The surface that the binder covers on this target, an HMA domain-containing protein from Actinomycetes, is formed by two helices and the loop residues beside them. Leucines, a valine and a tryptophan give it a nonpolar middle, bordered by charged and polar side chains. The binder is a helical minibinder of 65 residues.

Target sequence: MGQIVTVQVEGMDCAACGRRLQKVLGRLDGVGAVEADHATGAVRVRFDAGRVDAEALAQLAAEWVEQAGFTVTGTDIGGKEVRS

Starting binder sequence: GPSADEVINWGQRILIIYLARIRSGGRSPRDRRIAKELFKIIYRLLENDDADPEEVARELEALIA

Predicted complex (target, then binder):
């Protein structure tokens, strides 16, 4: 089952941050969709926990956001499971 | 030789290893320095279409040797 890493970004347009994370992290095997929530400033990274360590991905995502000139205010690991 | 996408993927997998070491409390200034250099190298390849992926791959290997 997939998990979600959430990166909370201060102040700036999180859509641009989301596009950058998709560009960089999307090239990492096991990482899927990156979605920005402009209402909350959160960027959510969907990934396969069997292929990439959740803690490492959270740290990597936060570092890439900082490299892009945005400020990370928090990270979380977790998300809603898919139901059918 | 390897493509830019392949080198970027490989570089990030190496980064994950080093970030895991740092997270585990290894307290190695060298591991933190290597991680910082890995970010720089990957960023250069991501932002420069003229960068040679084969040369970048060699830089990555040398850095972590």
């Amino acid at each position: 089952m997939g998990q979600i890493v959430t990166v909370q970004v201060e102040g700036m347009d999180c859509a641009a941050c989301g596009r950058r994370l998709q560009k960089v992290l999307g090239r990492l095997d096991g990482v899927g969709a990156v979605e920005a929530d402009h209402a909350t400033g959160a960027v959510r990274v969907r990934f396969d926990a069997g292929r990439v360590d959740a803690e490492a991905l959270a740290q990597l995502a936060a570092e890439w956001v900082e490299q892009a000139g945005f400020t990370v205010t928090g990270t979380d690991i977790g998300g809603k499971e898919v139901r059918s | 030789g390897p493509s830019a996408d392949e080198v970027i993927n490989w570089g990030q997998r190496i980064l994950i290893i080093y970030l895991a070491r740092i997270r585990s409390g290894g307290r190695s200034p060298r591991d933190r320095r290597i991680a910082k250099e890995l970010f720089k190298i990957i960023y250069r390849l991501l932002e420069n279409d003229d960068a040679d992926p084969e040369e970048v791959a060699r830089e990555l290997e040398a850095l972590i040797a």

At the outset, the binder's first helix runs from target R27 and D29 across target L60 toward A56 and Q59. Its second helix lays F39, I42 and Y43 against target W64, while binder L46 reaches target K23, V24 and R27.

All structures and changes in binding described here are computed, not measured. In each step, a script applies one or more mutations to the incumbent, the best design so far, and the variant is compared with it. Mutations always refer to binder residues.

## Step 1: L19->Q

Binder L19, in the first helix, rests against target Q59 and L60. Its replacement by glutamine is predicted to be neutral, and the starting design remains the incumbent. Q19 only grazes target Q59, while binder L15 and F39 gain contact with target W64, and Y43 with target V24. This edge position appears to tolerate a polar side chain of similar size.

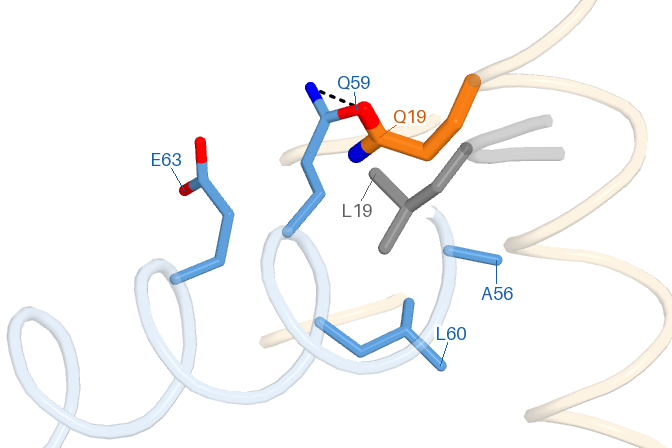
L19->Q near target A56, Q59, L60 and E63, with the old side chain gray, the new one orange and target residues blue, as in all the close-ups. The close-ups each come from a single predicted structure, whose polar contacts are dashed; some don't hold up in repeat predictions, and the text doesn't count them.

## Step 2: Q12->R

Binder Q12, midway along the first helix, hydrogen-bonds to target W64 and the backbone of target V24, and touches target L28 and L60. With arginine here, predicted affinity decreases sharply, and the mutation is discarded. The variant cannot be placed reliably on the target. A long, charged side chain probably fits poorly where a neutral amide satisfies polar groups among leucines.

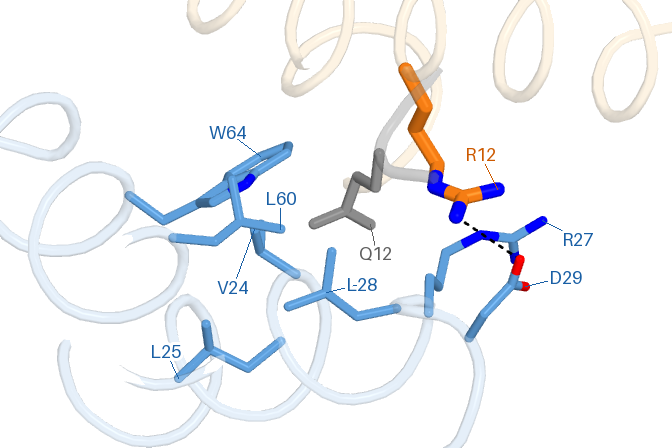
Q12->R amid target V24, L25, R27, L28, D29, L60 and W64.

## Step 3: N9->A + F39->R

Binder N9 hydrogen-bonds to the backbone of target D29, and F39, in the second helix, lies against target L60, E63, W64 and Q67. The pair of mutations is predicted to be neutral and is not kept. A9 still touches target D29. R39 leaves target L60 but stays against E63 and W64 and hydrogen-bonds to Q67. Binder L15 also gains target W64, and Y43 gains target V24 and A68. Gains may offset losses, but the two mutations' effects cannot be separated.

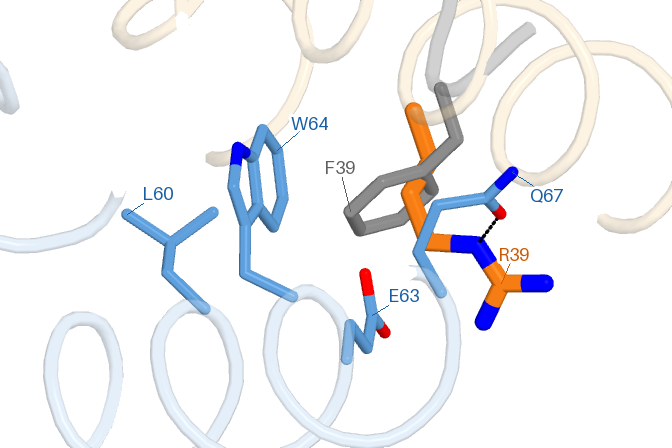
F39->R beside target L60, E63, W64 and Q67.

## Step 4: Q12->A + I16->M

Binder Q12 bonds to target V24 and W64, and I16, one turn along, covers target A56 and L60. Predicted affinity decreases for the double mutant, so the incumbent stands. No dependable bound arrangement emerges. Alanine cannot make glutamine's side-chain hydrogen bonds, and flexible methionine may fit less snugly than isoleucine, so either could be responsible.

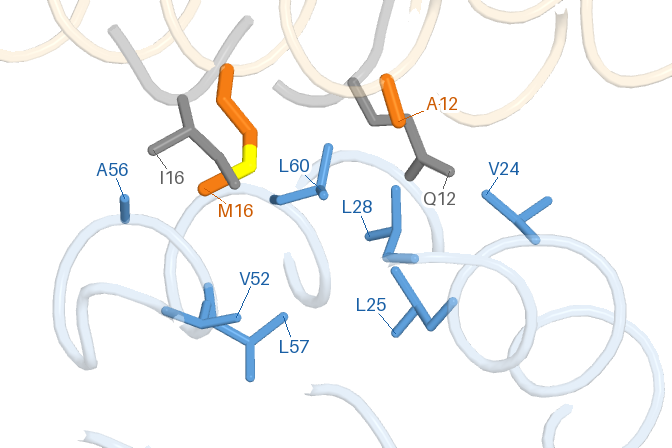
Q12->A + I16->M near target V24, L25, L28, V52, A56, L57 and L60.

## Step 5: I8->L

Binder I8, early in the first helix, leans on target R27. The change to leucine is predicted to be neutral and is not adopted. L8 keeps that contact, and binder R13 now touches target L28. Either isomer seems able to cover the nonpolar stem of the target's arginine.

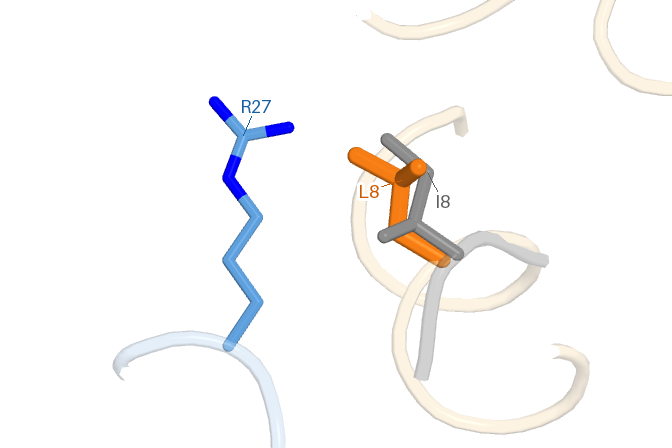
I8->L next to target R27.

## Step 6: I17->E

Binder I17 belongs to the first helix and has no lasting contact with the target. Glutamate here is predicted to be beneficial, and the variant becomes the incumbent.

E17 also stays clear of the target. Elsewhere, binder L15 meets target W64, the F39 backbone hydrogen-bonds to that tryptophan, and Y43 meets target V24. The same contacts appear in step 1 without benefit, so they do not explain the gain. Glutamate may suit the binder's own arginine-rich helix.

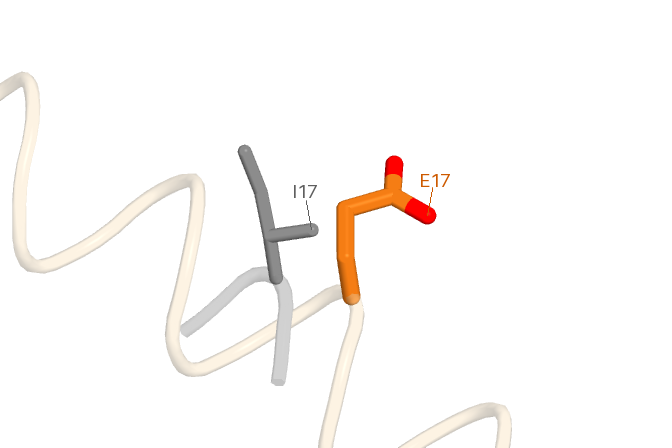
I17->E, with no target residue close enough to be drawn.

## Step 7: Y43->W

Binder Y43, in the second helix, sits among target V24, W64, Q67 and A68. Tryptophan in its place is predicted to be deleterious and is rejected. W43 touches the same residues, and the variant even adds a salt bridge from binder E47 to target R20, along with contacts from Q12 to target L28 and L46 to target R27. The contacts do not account for the loss, though the larger ring may fit awkwardly.

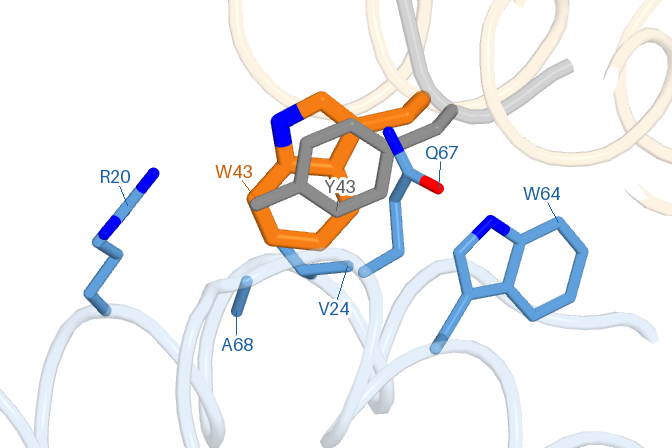
Y43->W among target R20, V24, W64, Q67 and A68.

## Step 8: F39->Y + L45->I

The ring of binder F39 lies against target L60, E63 and W64, while L45, late in the same helix, hydrogen-bonds through its backbone to target R27. Together the mutations decrease predicted affinity, and neither is kept. Both positions retain their contacts, while binder Q12 gains target L28 and the L46 backbone bonds to target R27. The cause is not evident; a partly buried hydroxyl or a helix-straining branched side chain could each carry a cost.

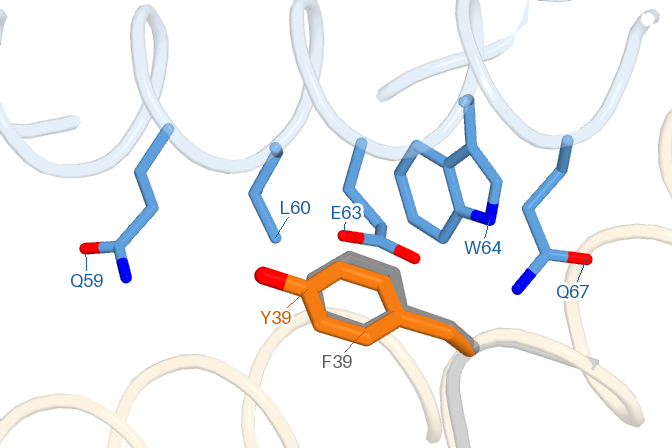
F39->Y near target Q59, L60, E63, W64 and Q67.

## Step 9: L60->I

The binder's own L60, distinct from target L60, sits in its third helix and makes no persistent contact with the target. Predicted affinity increases with isoleucine, giving a new incumbent that carries I17->E + L60->I. Binder I60 likewise stays off the interface, so the contacts offer no explanation. A change in the binder's internal packing is one possibility.

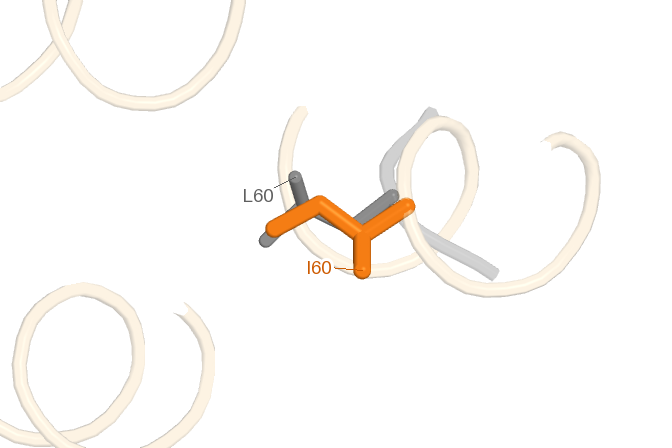
Binder L60->I, with no target residue near enough to show.

## Step 10: F39->R

Binder F39, still against target L60, E63 and W64, now becomes arginine without a partner mutation. The change is predicted to be strongly deleterious and is dropped.

R39 forms a salt bridge with target E63 but loses target L60 and the backbone bond to W64. Binder Q12 exchanges its backbone-directed bond to target D29 for a bond to target W64, and L46 loses target L28. An exposed salt bridge may be poor payment for lost nonpolar packing. The neutral result in step 3, with A9 present and before the two accepted mutations, suggests that the cost depends on context.

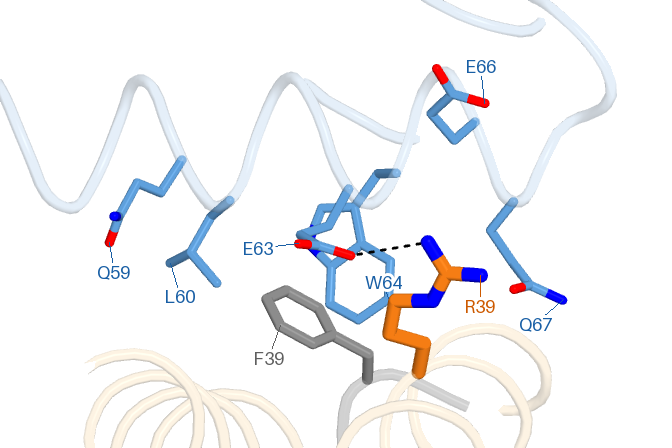
F39->R beside target Q59, L60, E63, W64, E66 and Q67.

## Step 11: Y43->W

Binder Y43 continues to touch target V24, W64, Q67 and A68, and tryptophan is now tried in the design carrying I60. Predicted affinity decreases, leaving the incumbent in place. W43 again keeps tyrosine's partners. A loss in two backgrounds strengthens the inference that this site suits a smaller ring.

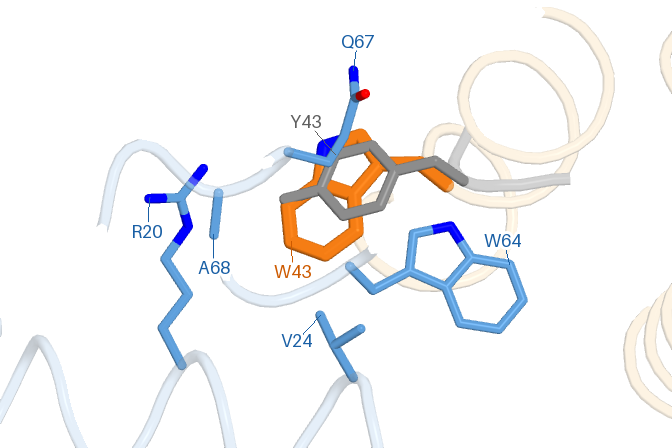
Y43->W surrounded by target R20, V24, W64, Q67 and A68.

## Step 12: A4->Y

Binder A4, at the start of the first helix, only brushes target R27. Tyrosine brings a large decrease in predicted affinity and is not retained. Y4 makes no more of that contact, and neighboring binder D5 loses its salt bridge to target R27. The bulky ring may disturb the position of the arginine.

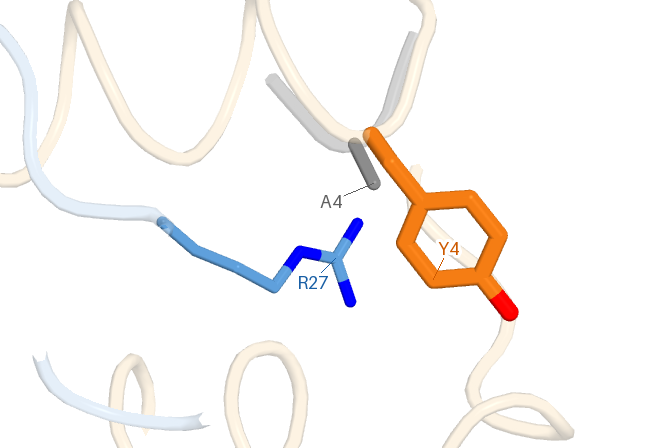
A4->Y close to target R27.

## Step 13: Y43->F

This mutation removes the hydroxyl from binder Y43, which rests among target V24, W64, Q67 and A68. It is predicted to be neutral, and tyrosine stays. F43 preserves the same contacts. Taken with the tryptophan variants, this suggests that the six-membered ring matters and the hydroxyl adds little.

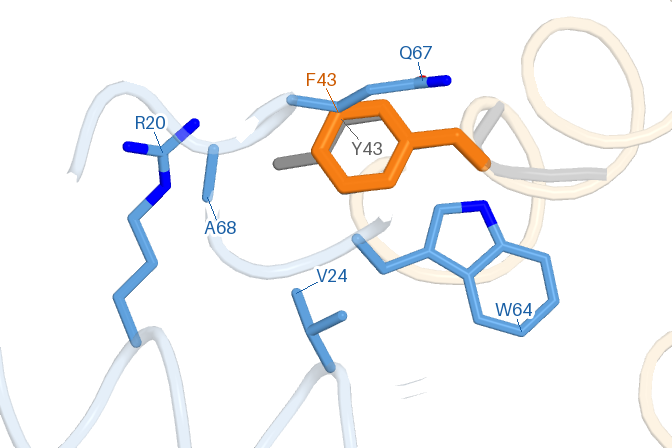
Y43->F among target R20, V24, W64, Q67 and A68.

## Step 14: G1->S + I42->M

Binder G1, at the N-terminus, has no stable partner on the target, and I42, in the second helix, touches target W64. The combination is predicted to be beneficial, and both mutations join E17 and I60 in the incumbent. S1 remains free of the target, while M42 keeps the tryptophan contact. Methionine's pliable, sulfur-containing chain may fit the indole ring better, but neither mutation is tested alone, so the credit cannot be assigned.

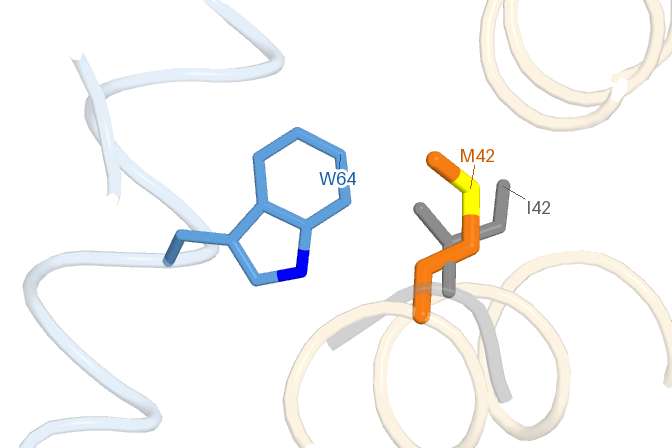
I42->M against target W64.

## Step 15: L45->I

Binder L45, whose backbone hydrogen-bonds to target R27, now changes to isoleucine on its own. Predicted affinity is essentially unchanged, and leucine is retained. I45 keeps the bond, as expected for a main-chain interaction. This points to F39->Y as the likelier source of the loss in step 8, although the background has since changed.

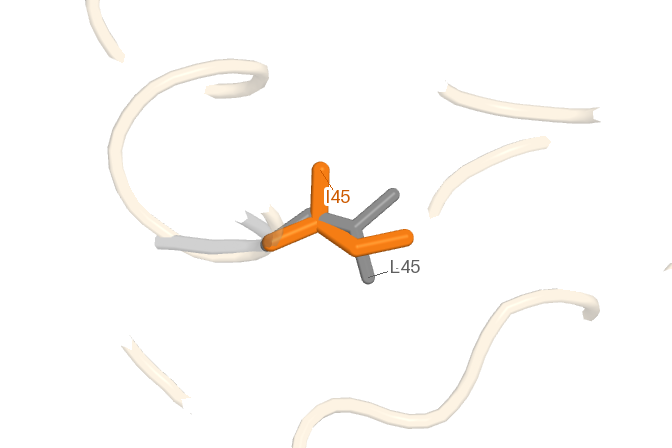
L45->I, with no target residue within drawing distance.

## Step 16: L45->E

The same binder leucine, linked to target R27 by its backbone, is replaced by glutamate. This is predicted to be highly deleterious, and the incumbent holds. The backbone bond survives, so the interface contacts do not explain the drop. Since isoleucine is tolerated, a nonpolar side chain here may support the binder's own fold.

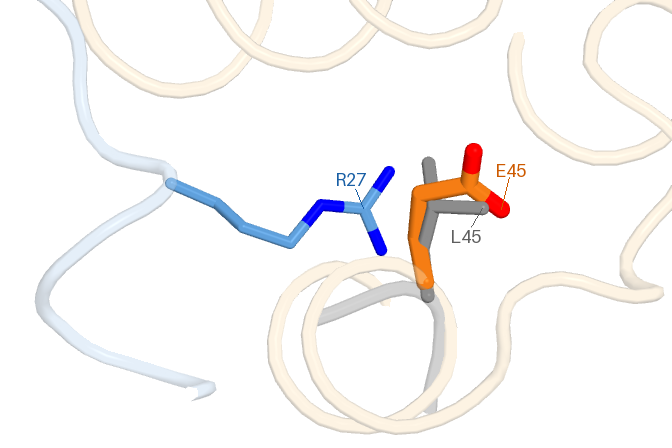
L45->E near target R27.

## Step 17: L46->Q

Binder L46, near the end of the second helix, nestles against target V24, L28 and W64. Predicted affinity decreases steeply with glutamine, which is rejected.

Q46 loses target L28, and the binder shifts on the target. Binder N9 and Q12 leave target D29; Q12 instead touches target L28 and bonds to the backbone of target V24, while binder R13 forms a salt bridge with target D29. A polar amide in this nonpolar patch probably unseats the binder, at a cost the new contacts cannot recover.

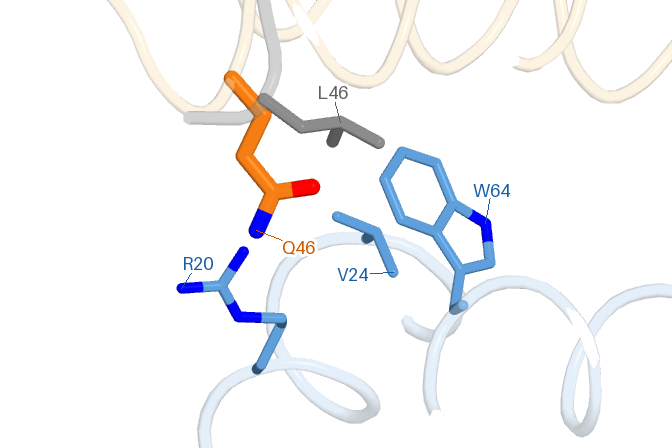
L46->Q near target R20, V24 and W64, with the old binder laid onto the new pose.

## Step 18: I8->Y + Y43->W

Binder I8 lies along target R27, and Y43 occupies its site by target V24, W64, Q67 and A68. Enlarging both is predicted to be severely deleterious, and neither change goes forward. The model gives no trustworthy placement for the binder. Tryptophan alone is already unfavorable in earlier backgrounds, and tyrosine may add crowding at target R27, though its share is uncertain.

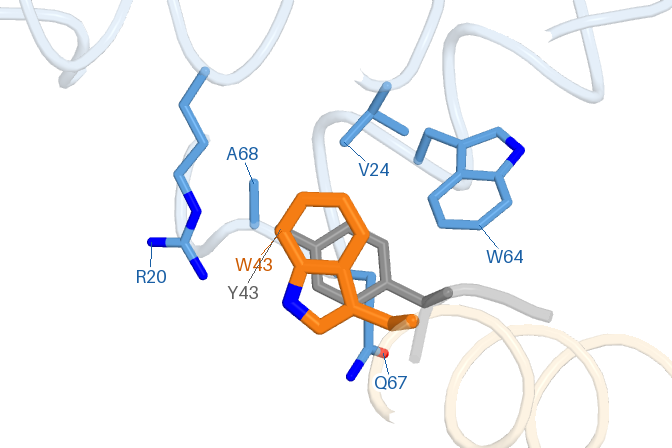
Y43->W beside target R20, V24, W64, Q67 and A68.

## Step 19: L19->A

In the incumbent, binder L19 rests against target Q59. Shortening it to alanine greatly decreases predicted affinity, so leucine remains. A19 scarcely reaches target Q59, although binder Q12 gains target L28 and L46 gains target R27. Glutamine also makes little contact in step 1 yet is tolerated, so the contacts are an incomplete explanation. Side-chain bulk may matter here, or the different background may.

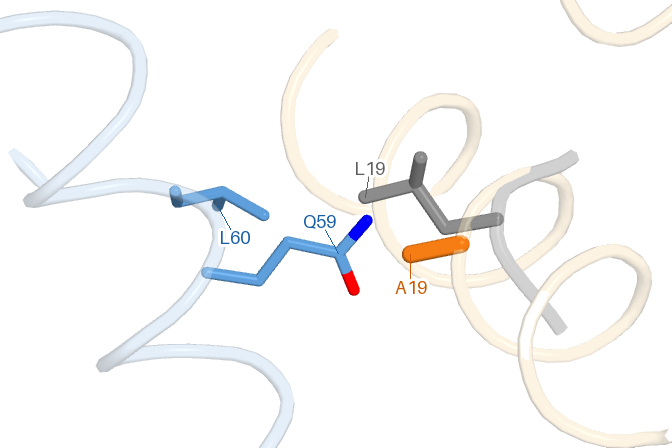
L19->A next to target Q59 and L60.

## The resulting design

The best design overall comes from step 14 and carries G1->S + I17->E + I42->M + L60->I. Its predicted affinity is far higher than that of the starting design, and its interface is modelled with confidence. Of the four changed residues, only M42 contacts the target.

Final binder sequence: SPSADEVINWGQRILIEYLARIRSGGRSPRDRRIAKELFKIMYRLLENDDADPEEVAREIEALIA

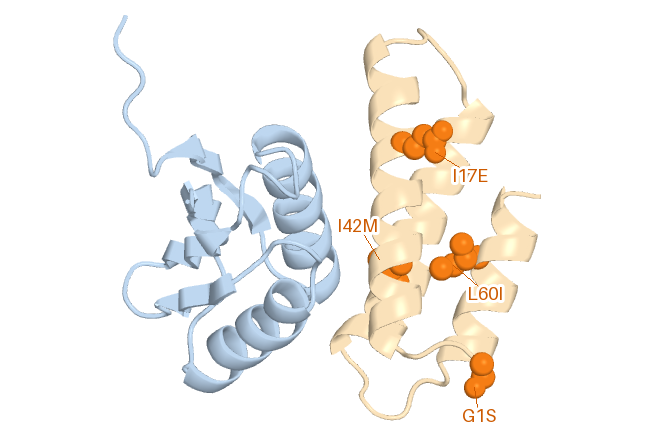
The whole final complex, with the target pale blue, the binder pale orange and the side chains that differ from the start as orange spheres.

## What the target wants from a binder

The predictions favor nonpolar cover over target V24, L28, L60 and W64. Binder L15, F39, M42, Y43 and L46 surround the tryptophan, while I16 covers target A56 and L60. The preferred side chains are phenylalanine at 39, tyrosine or phenylalanine at 43, and leucine at 46, with methionine at 42 favored in combination with S1. Position 12 does best with glutamine, which finally bonds to the backbone of target D29.

At the rim, binder D5 and D49 form salt bridges with target R27 and K23, and binder R23 hydrogen-bonds to target Q59. The predictions favor a small residue at binder position 4, isoleucine or leucine at 8 and 45, and a side chain the size of leucine or glutamine at 19. Away from the interface, they favor E17 and I60.

They disfavor bulk at position 4, tryptophan at 43, arginine at 12 or on its own at 39, glutamate at 45, glutamine at 46 and alanine at 19. Above all, they favor preserving the close nonpolar fit around target W64, even when a mutation offers a new salt bridge in exchange.